A binder to this site on Homologous-pairing protein 2 homolog faces mixed chemistry. Aromatic and aliphatic side chains lie among charged ones, with basic residues around the strands and an adjoining loop, and aspartates along a nearby helix. The problem is to cover the nonpolar surfaces without leaving the neighbouring charges poorly matched.

Target sequence: MSKKDSAAVARILAYLNEKNRPFSAQDVFTNLQKQCGLGKTAVVKAMEQLAQEGKIKEKVYGKQKIYFADQSQFEDVSDADLRKMDDRIGEINTEVQSISQSCRQLDTELKELNSSLTTAEMKAQIQELQAEISGYRERLENIKSATNHVTPEEREKVYKERETYVKEWRKRKRLVSDMMGAILEGYPKSKKHFLEEAGIETDEDHKVTMPNI

Starting design, a 93-residue minibinder: MSDDDDVLDALRALLEEVRDDDDDDDDEYDYYLEKLFQARKNWLDSKHTTPSQRARFWKFFEDADELIESDDDEDRLERLRAAIELFLDFASD

Every structure and every effect on binding described here is a computational prediction, not a measurement.

In the starting model, binder helix 2 lies against target Tyr61, Gln64 and Ile66 and reaches Arg21 and Pro22. Binder helix 3 runs from target Leu82, Asp86 and Ile89, past Pro22 and Phe68, to Lys59 and Tyr61. Each mutant is made from, and compared with, the best design so far, called the parent.

## Mutant 1: position 37

p.Phe37Lys is predicted to bind worse than the starting design. In helix 2 of the parent, Phe37 rests against target Tyr61, Gln64 and Ile66, whereas the mutant cannot be placed reliably on the target. A flexible, charged lysine is probably a poor replacement for a broad ring on this largely nonpolar patch. The substitution is dropped.

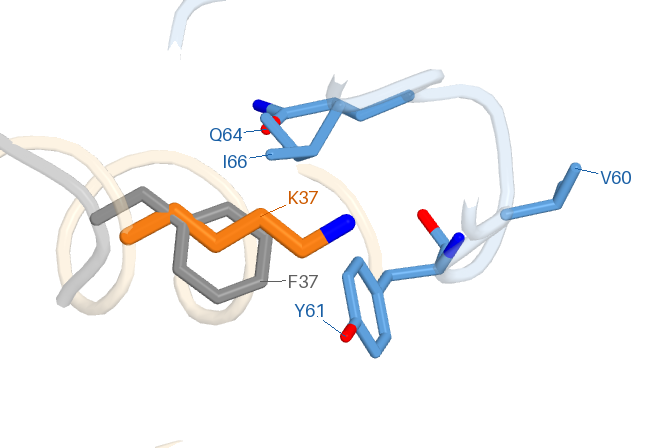
p.Phe37Lys laid onto the parent's pose near target Tyr61, Gln64 and Ile66, with the old side chain gray, the new one orange and target residues blue. These views use one predicted model apiece and draw its polar contacts as dashes; the discussion ignores those that don't recur across predictions.

## Mutant 2: positions 52 and 59

p.Ser52Pro/p.Lys59Arg is expected to be a stronger binder and becomes the parent. Near the start of helix 3, Ser52 touches target Leu82 and hydrogen-bonds to Asp86; proline instead lies against Met85, Asp86 and Ile89. Binder Lys59 has no steady partner, but arginine forms a salt bridge with target Asp79 and a hydrogen bond to the Val77 backbone. Binder Arg56 also pairs with Asp86, and Thr50 takes over from Pro51 against target Ile89.

Proline is well tolerated in a helix's first turn, and arginine can serve several polar partners at once. Either or both could account for the gain.

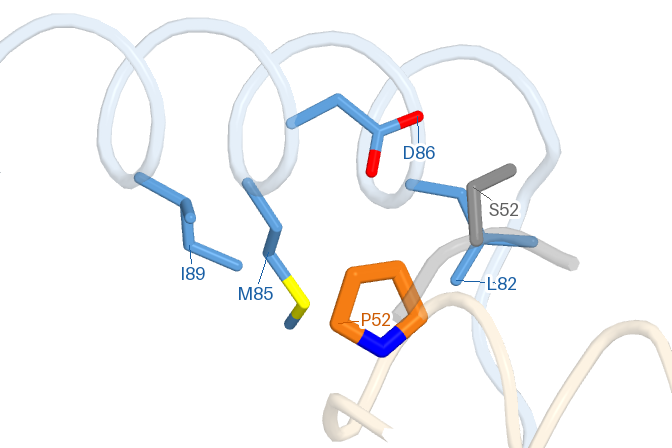
p.Ser52Pro beside target Leu82, Met85, Asp86 and Ile89.

## Mutant 3: positions 33 and 59

For p.Leu33Met/p.Arg59Met, predicted binding is far worse, and the parent stays. Leu33 in helix 2 normally touches target Tyr61, while Arg59 holds Val77 and Asp79. With both methionines, no dependable pose emerges. Methionine cannot reproduce arginine's polar bonds, a plausible cause, though the change at 33 may contribute.

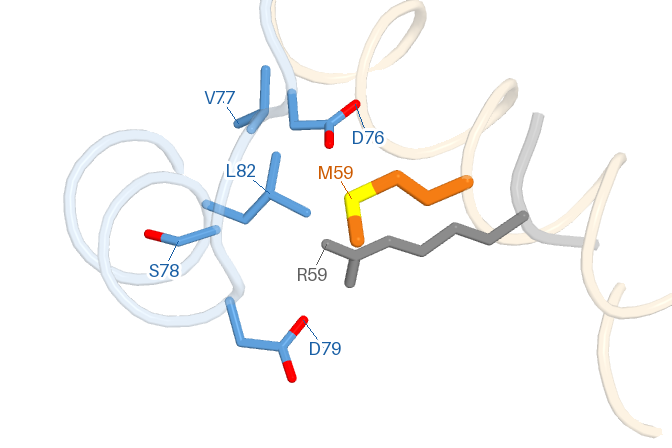
p.Arg59Met near target Val77, Asp79 and Leu82.

## Mutant 4: position 56

p.Arg56Tyr is expected to be a weaker binder and is not kept. Tyrosine preserves this helix 3 position's contact with target Leu82 but gives up the salt bridge to Asp86. The pose shifts: binder Thr50 and Pro52 leave target Ile89, and Pro52 also leaves Met85. Helix 2 gains contacts with target Gly62, Lys63 and Gln64, apparently too little to compensate. The charge pair may help seat helix 3 on the target helix.

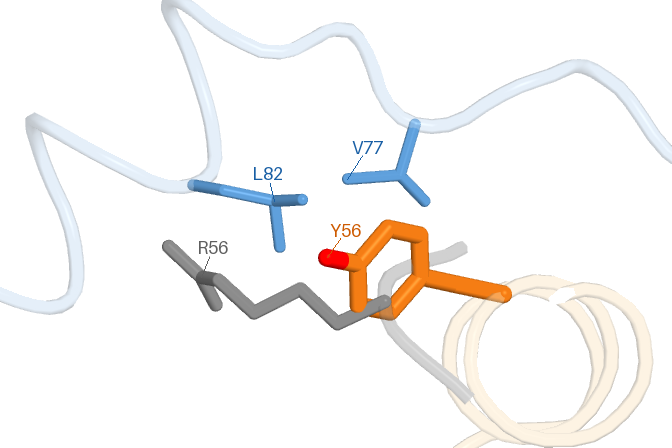
p.Arg56Tyr near target Val77 and Leu82, with the parent laid onto the new pose.

## Mutant 5: position 36

p.Leu36Phe is predicted to bind far better and is carried forward. Neither residue at this helix 2 position touches the target steadily. Elsewhere, binder Trp58 gains a hydrogen bond to target Gln71, Phe61 meets target Pro22, and Asp65 settles against target Lys59. The salt bridge from binder Lys41 to target Asp27 disappears. The larger ring may adjust packing within the binder so that helix 3 fits better, but the contacts do not establish a mechanism.

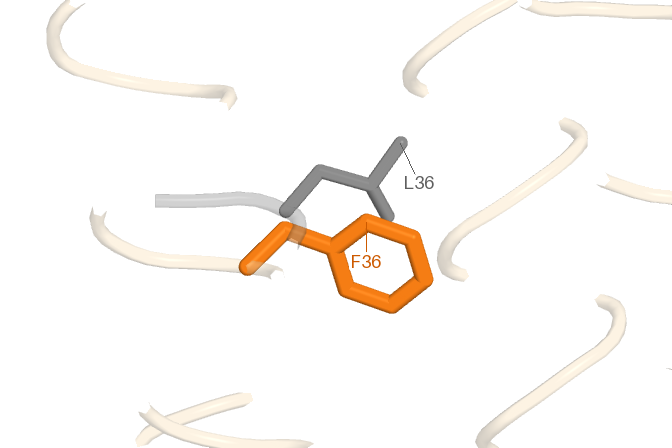
p.Leu36Phe, with no target residue close enough to be drawn.

## Mutant 6: positions 37 and 41

With p.Phe37Leu/p.Lys41Phe, the design is predicted to bind worse, so neither substitution stays. Leu37 retains target Tyr61 and Gln64 but no longer reaches Ile66. Further along helix 2, Phe41 trades lysine's contact with target Asp27 for Pro22, Phe23 and Ile66. Binder Phe61 loses Pro22 and picks up target Lys59, while Glu69 touches target Tyr61. The new ring may simply be competing for surface that other binder residues already cover well.

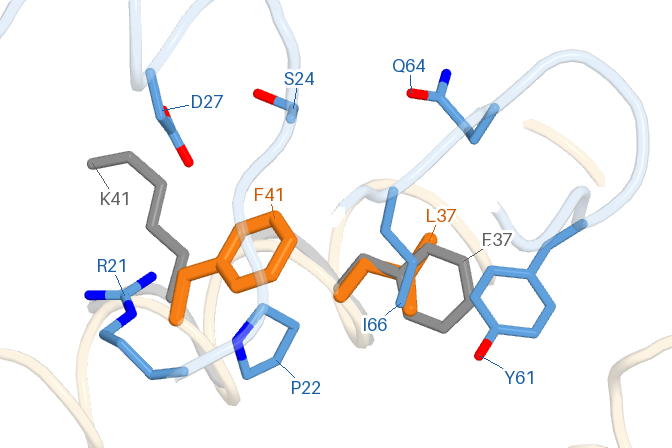
p.Phe37Leu/p.Lys41Phe among target Pro22, Asp27, Tyr61, Gln64 and Ile66.

## Mutant 7: positions 41 and 89

p.Lys41Phe/p.Asp89Glu is expected to be a much weaker binder and is discarded. Phe41 leaves target Asp27 for Arg21 and Pro22, while binder Leu44 and Phe57 both lose Pro22 and Phe37 loses Gln64. Binder Asp30 and Glu34 gain contacts on the target's Gly62–Lys63 loop. Crowding around Pro22 is a reasonable reading. Binder position 89, in helix 4, has no steady partner in either form, and its share is unknown.

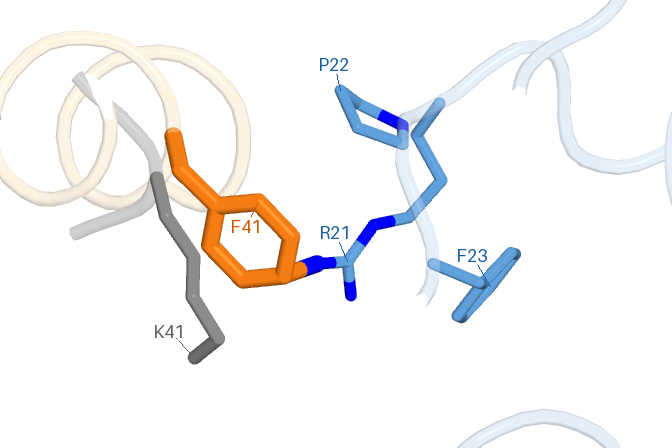
p.Lys41Phe near target Arg21, Pro22 and Phe23, with the parent laid onto the new pose.

## Mutant 8: positions 62 and 69

p.Glu62Arg/p.Glu69Ala is predicted to bind better and becomes the parent. In the loop after helix 3, Ala69 exchanges glutamate's salt bridge with target Lys59 for contact with Tyr61. Binder position 62, in helix 3, has no steady target contact before or after. A methyl group against a ring may be worth as much as an exposed charge pair. The substitutions also make this acidic binder less negative, and their effects cannot be separated.

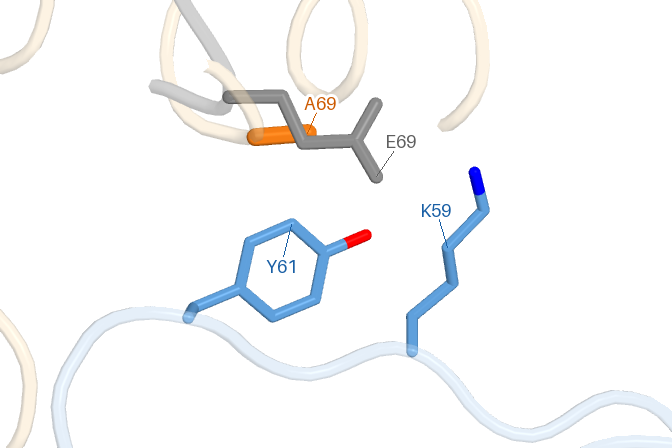
p.Glu69Ala beside target Lys59 and Tyr61.

## Mutant 9: positions 37 and 41

Made on the new parent, p.Phe37Leu/p.Lys41Phe is predicted to bind far worse and is rejected. Leu37 again falls short of target Ile66, and Phe41 moves from Asp27 to Pro22 and Ile66. Binder Phe61 swaps Pro22 for Ile66, and Asp65 stops resting against target Lys59. These lost contacts both arrived with p.Leu36Phe, suggesting that the pair undoes part of that improved fit.

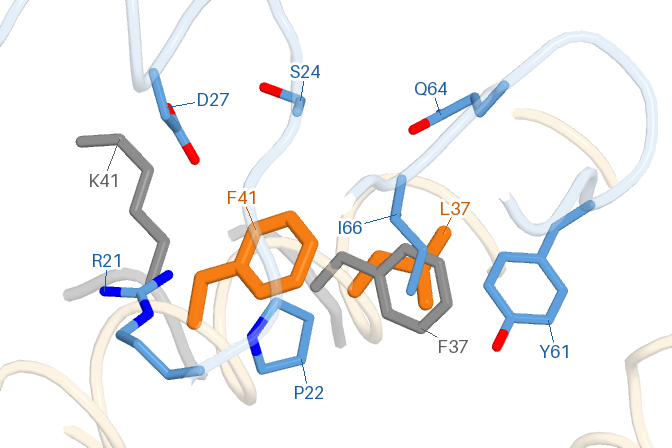
p.Phe37Leu/p.Lys41Phe near target Arg21, Pro22, Asp27, Tyr61 and Ile66.

## Mutant 10: positions 30 and 59

A much weaker binder is expected from p.Asp30Leu/p.Arg59Tyr, which is set aside. In the parent, Asp30 of helix 2 forms a salt bridge with target Lys63, and Arg59 engages Asp79 and the Val77 backbone. The mutant has no convincing placement. Charge pairs vanish on widely separated parts of the interface, and either loss could matter.

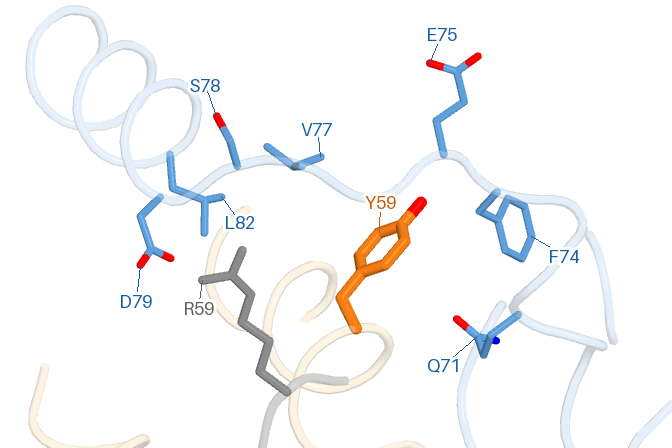
p.Arg59Tyr laid onto the parent's pose near target Val77, Asp79 and Leu82.

## Mutant 11: positions 33 and 37

p.Leu33Phe/p.Phe37Val is predicted to bind far worse, leaving the parent in place. Phe33 touches target Tyr61 just as leucine does, while Val37 keeps Tyr61 but loses Gln64 and Ile66. Binder Arg54 loses its hydrogen bond to the target Asn20 backbone, and Ala69 leaves Tyr61. Binder Phe61 gains Tyr61 and Lys41 regains its salt bridge with target Asp27, without rescuing the design. A ring at 33 seems unable to replace one at 37, where valine is both short and unfavourable in a helix.

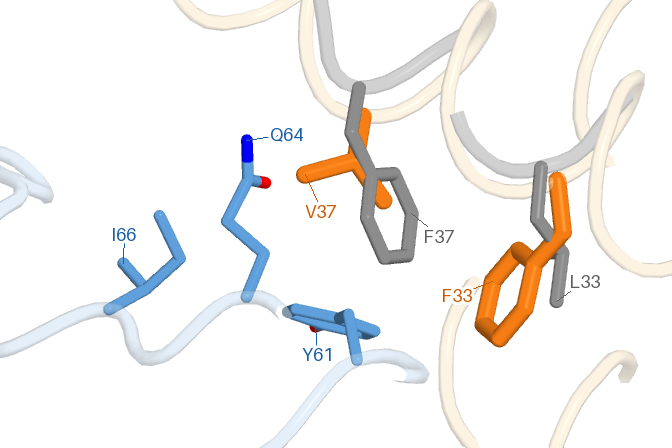
p.Leu33Phe/p.Phe37Val near target Tyr61, Gln64 and Ile66, with the parent laid onto the new pose.

## Mutant 12: positions 63 and 69

Predicted binding is essentially unchanged for p.Asp63Lys/p.Ala69Asp, and the parent is retained. Binder position 63, in helix 3, has no steady partner with either charge. Asp69 keeps the contact with target Tyr61 and adds a salt bridge to Lys59, but binder Asp65 no longer lies against that lysine. The aspartates may be sharing a partner with little net benefit.

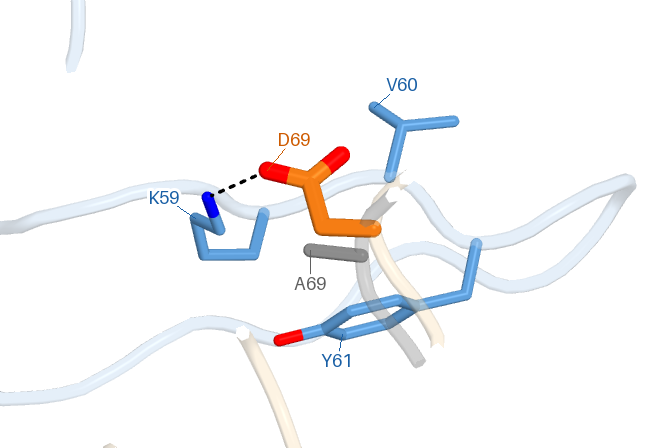
p.Ala69Asp beside target Lys59 and Tyr61.

## Mutant 13: position 41

On its own, p.Lys41Phe is expected to be a weaker binder and is not adopted. The ring abandons target Asp27 for Pro22. Binder Leu44 loses Pro22, Phe37 loses Gln64, and Asp30 slips from target Lys63 to Gly62, where Glu34 also makes new contacts. This isolates phenylalanine at 41 as unfavourable, probably because it displaces existing packing.

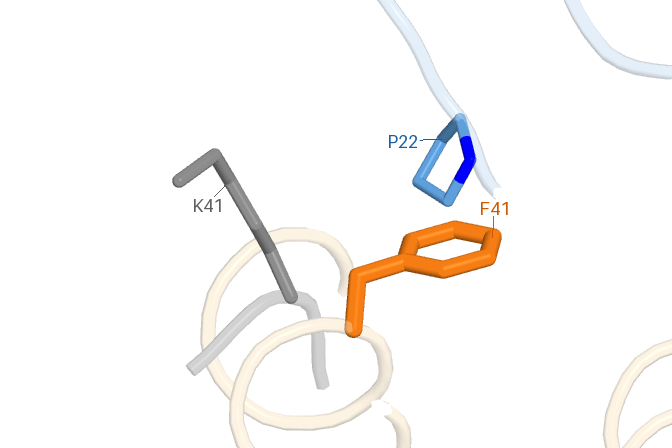
p.Lys41Phe against target Pro22, with the parent laid onto the new pose.

## Mutant 14: positions 56 and 65

p.Arg56Tyr/p.Asp65Thr is predicted to bind far worse and is dropped. The parent's Arg56 touches target Leu82 and pairs with Asp86. Further along helix 3, Asp65 pairs with target Lys59 and hydrogen-bonds to Tyr61. Without these charges, the model finds no trustworthy pose. Tyrosine at 56 is already unfavourable alone in an earlier parent, so the cost of threonine remains uncertain.

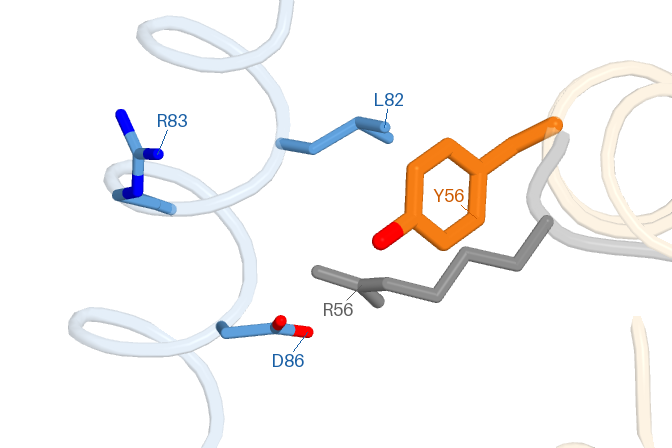
p.Arg56Tyr laid onto the parent's pose near target Leu82, Arg83 and Asp86.

## Mutant 15: position 67

p.Leu67Ile is expected to be a far weaker binder and is not kept. Neither isomer at this helix 3 position contacts the target steadily. Yet the pose shifts, with binder Asp30, Phe37 and Lys41 losing their packing against target Lys63, Gln64 and Asp27, respectively. Isoleucine branches closer to the backbone and may disturb how the binder's helices fit together, though the contacts cannot confirm this.

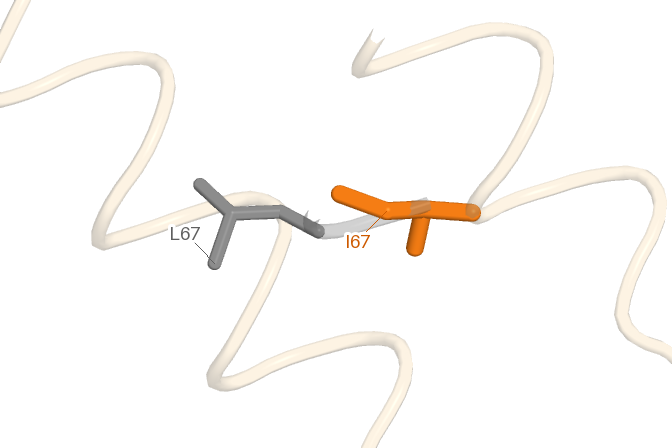
p.Leu67Ile, with the parent laid onto the new pose and no target residue near enough to draw.

## Mutant 16: positions 45 and 61

The prediction for p.Asp45Lys/p.Phe61Val is much worse binding, so the parent stands. Asp45 in helix 2 normally pairs with target Arg21, and Phe61 in helix 3 covers target Pro22 and Phe68. The mutant yields no reliable complex. Lysine would put like charges together and valine would leave nonpolar surface uncovered; either could be responsible.

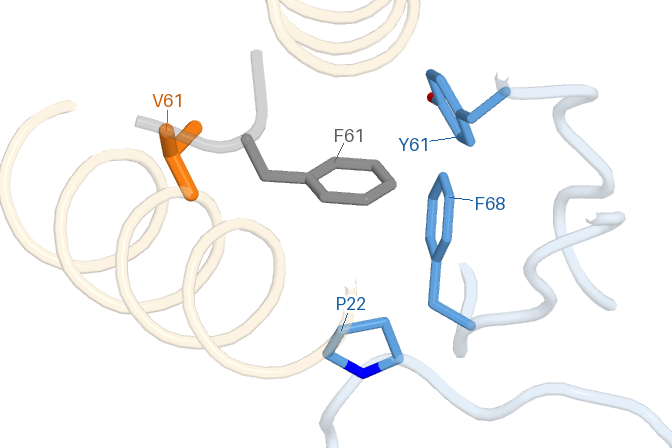
p.Phe61Val near target Pro22, Tyr61 and Phe68.

## Mutant 17: positions 41 and 52

p.Lys41Tyr/p.Pro52Tyr is predicted to bind far worse and is rejected. Tyr41 keeps target Asp27 and adds Arg21, Pro22 and Phe23. Tyr52 keeps target Met85 and Ile89 and adds a hydrogen bond to Asp86. However, binder Arg56 loses both Leu82 and Asp86, and Thr50 loses Ile89. The bulky rings seem to gain contacts at their neighbours' expense, although neither can be blamed alone.

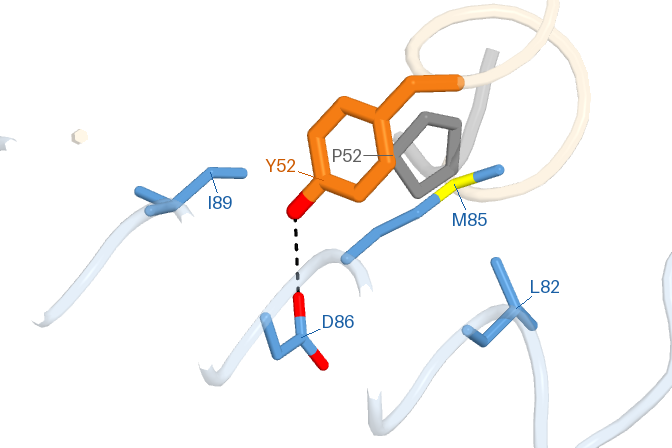
p.Pro52Tyr beside target Leu82, Met85, Asp86 and Ile89.

## Mutant 18: position 59

With p.Arg59His, a much weaker binder is expected, and the parent is unchanged. Histidine touches target Leu82 but makes neither the Asp79 salt bridge nor the hydrogen bond to the Val77 backbone. Binder Thr50 also leaves target Ile89. Shorter and mostly neutral, histidine appears to lack the reach and charge needed here, which fits the methionine and tyrosine mutants too.

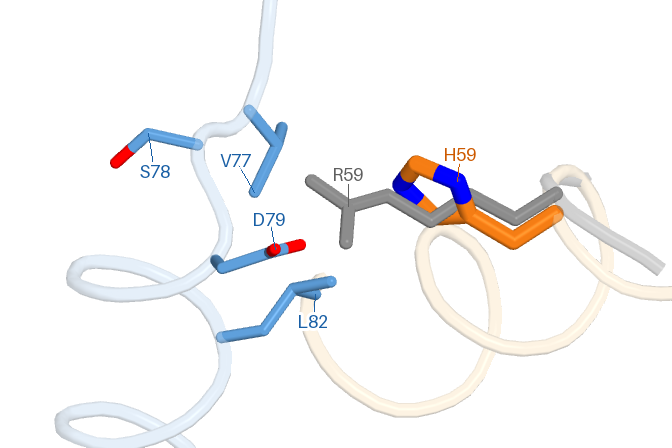
p.Arg59His near target Val77, Asp79 and Leu82.

## The resulting design

The best design is mutant 8, which carries p.Leu36Phe/p.Ser52Pro/p.Lys59Arg/p.Glu62Arg/p.Glu69Ala. It is predicted to bind far better than the starting design, and its interface is modelled with confidence.

Final sequence: MSDDDDVLDALRALLEEVRDDDDDDDDEYDYYLEKFFQARKNWLDSKHTTPPQRARFWRFFRDADELIASDDDEDRLERLRAAIELFLDFASD

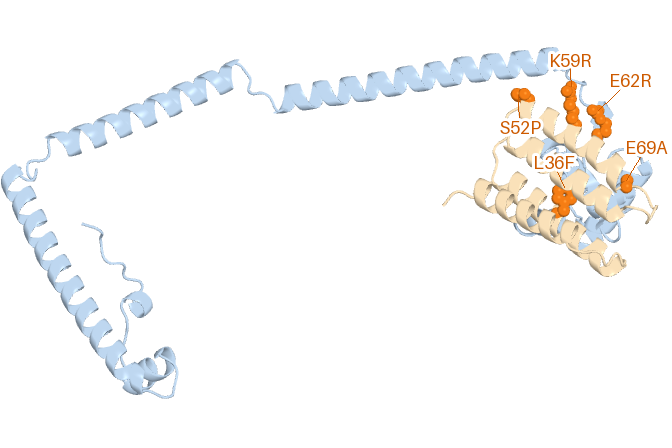
The final complex, with the target pale blue, the binder pale orange and side chains that differ from the start as orange spheres.

## What the target wants

The predictions favor an aromatic centre. Binder Phe37 spans target Tyr61, Gln64 and Ile66, while Phe57, Trp58 and Phe61 gather around target Pro22, with Leu44 alongside. Trp58 also hydrogen-bonds to target Asn20 and Gln71, though it, Phe57 and Leu44 are never varied.

On the target's acidic side, they favor arginine at binder positions 56 and 59, facing Asp86 and Asp79, each supported by a single substitution. A compact Pro52 fits beside them against target Met85 and Ile89. Binder Asp30, Asp45 and Asp65 answer target Lys63, Arg21 and Lys59, but are tested only in combination. Position 69 appears to accept alanine or aspartate.

Behind the interface, the models prefer Phe36 and Leu67, so even conservative changes there deserve care. They argue against smaller or charged residues at 37, replacing either interface arginine at 56 or 59, and putting a ring in place of Lys41, where new contacts come with the loss of existing ones.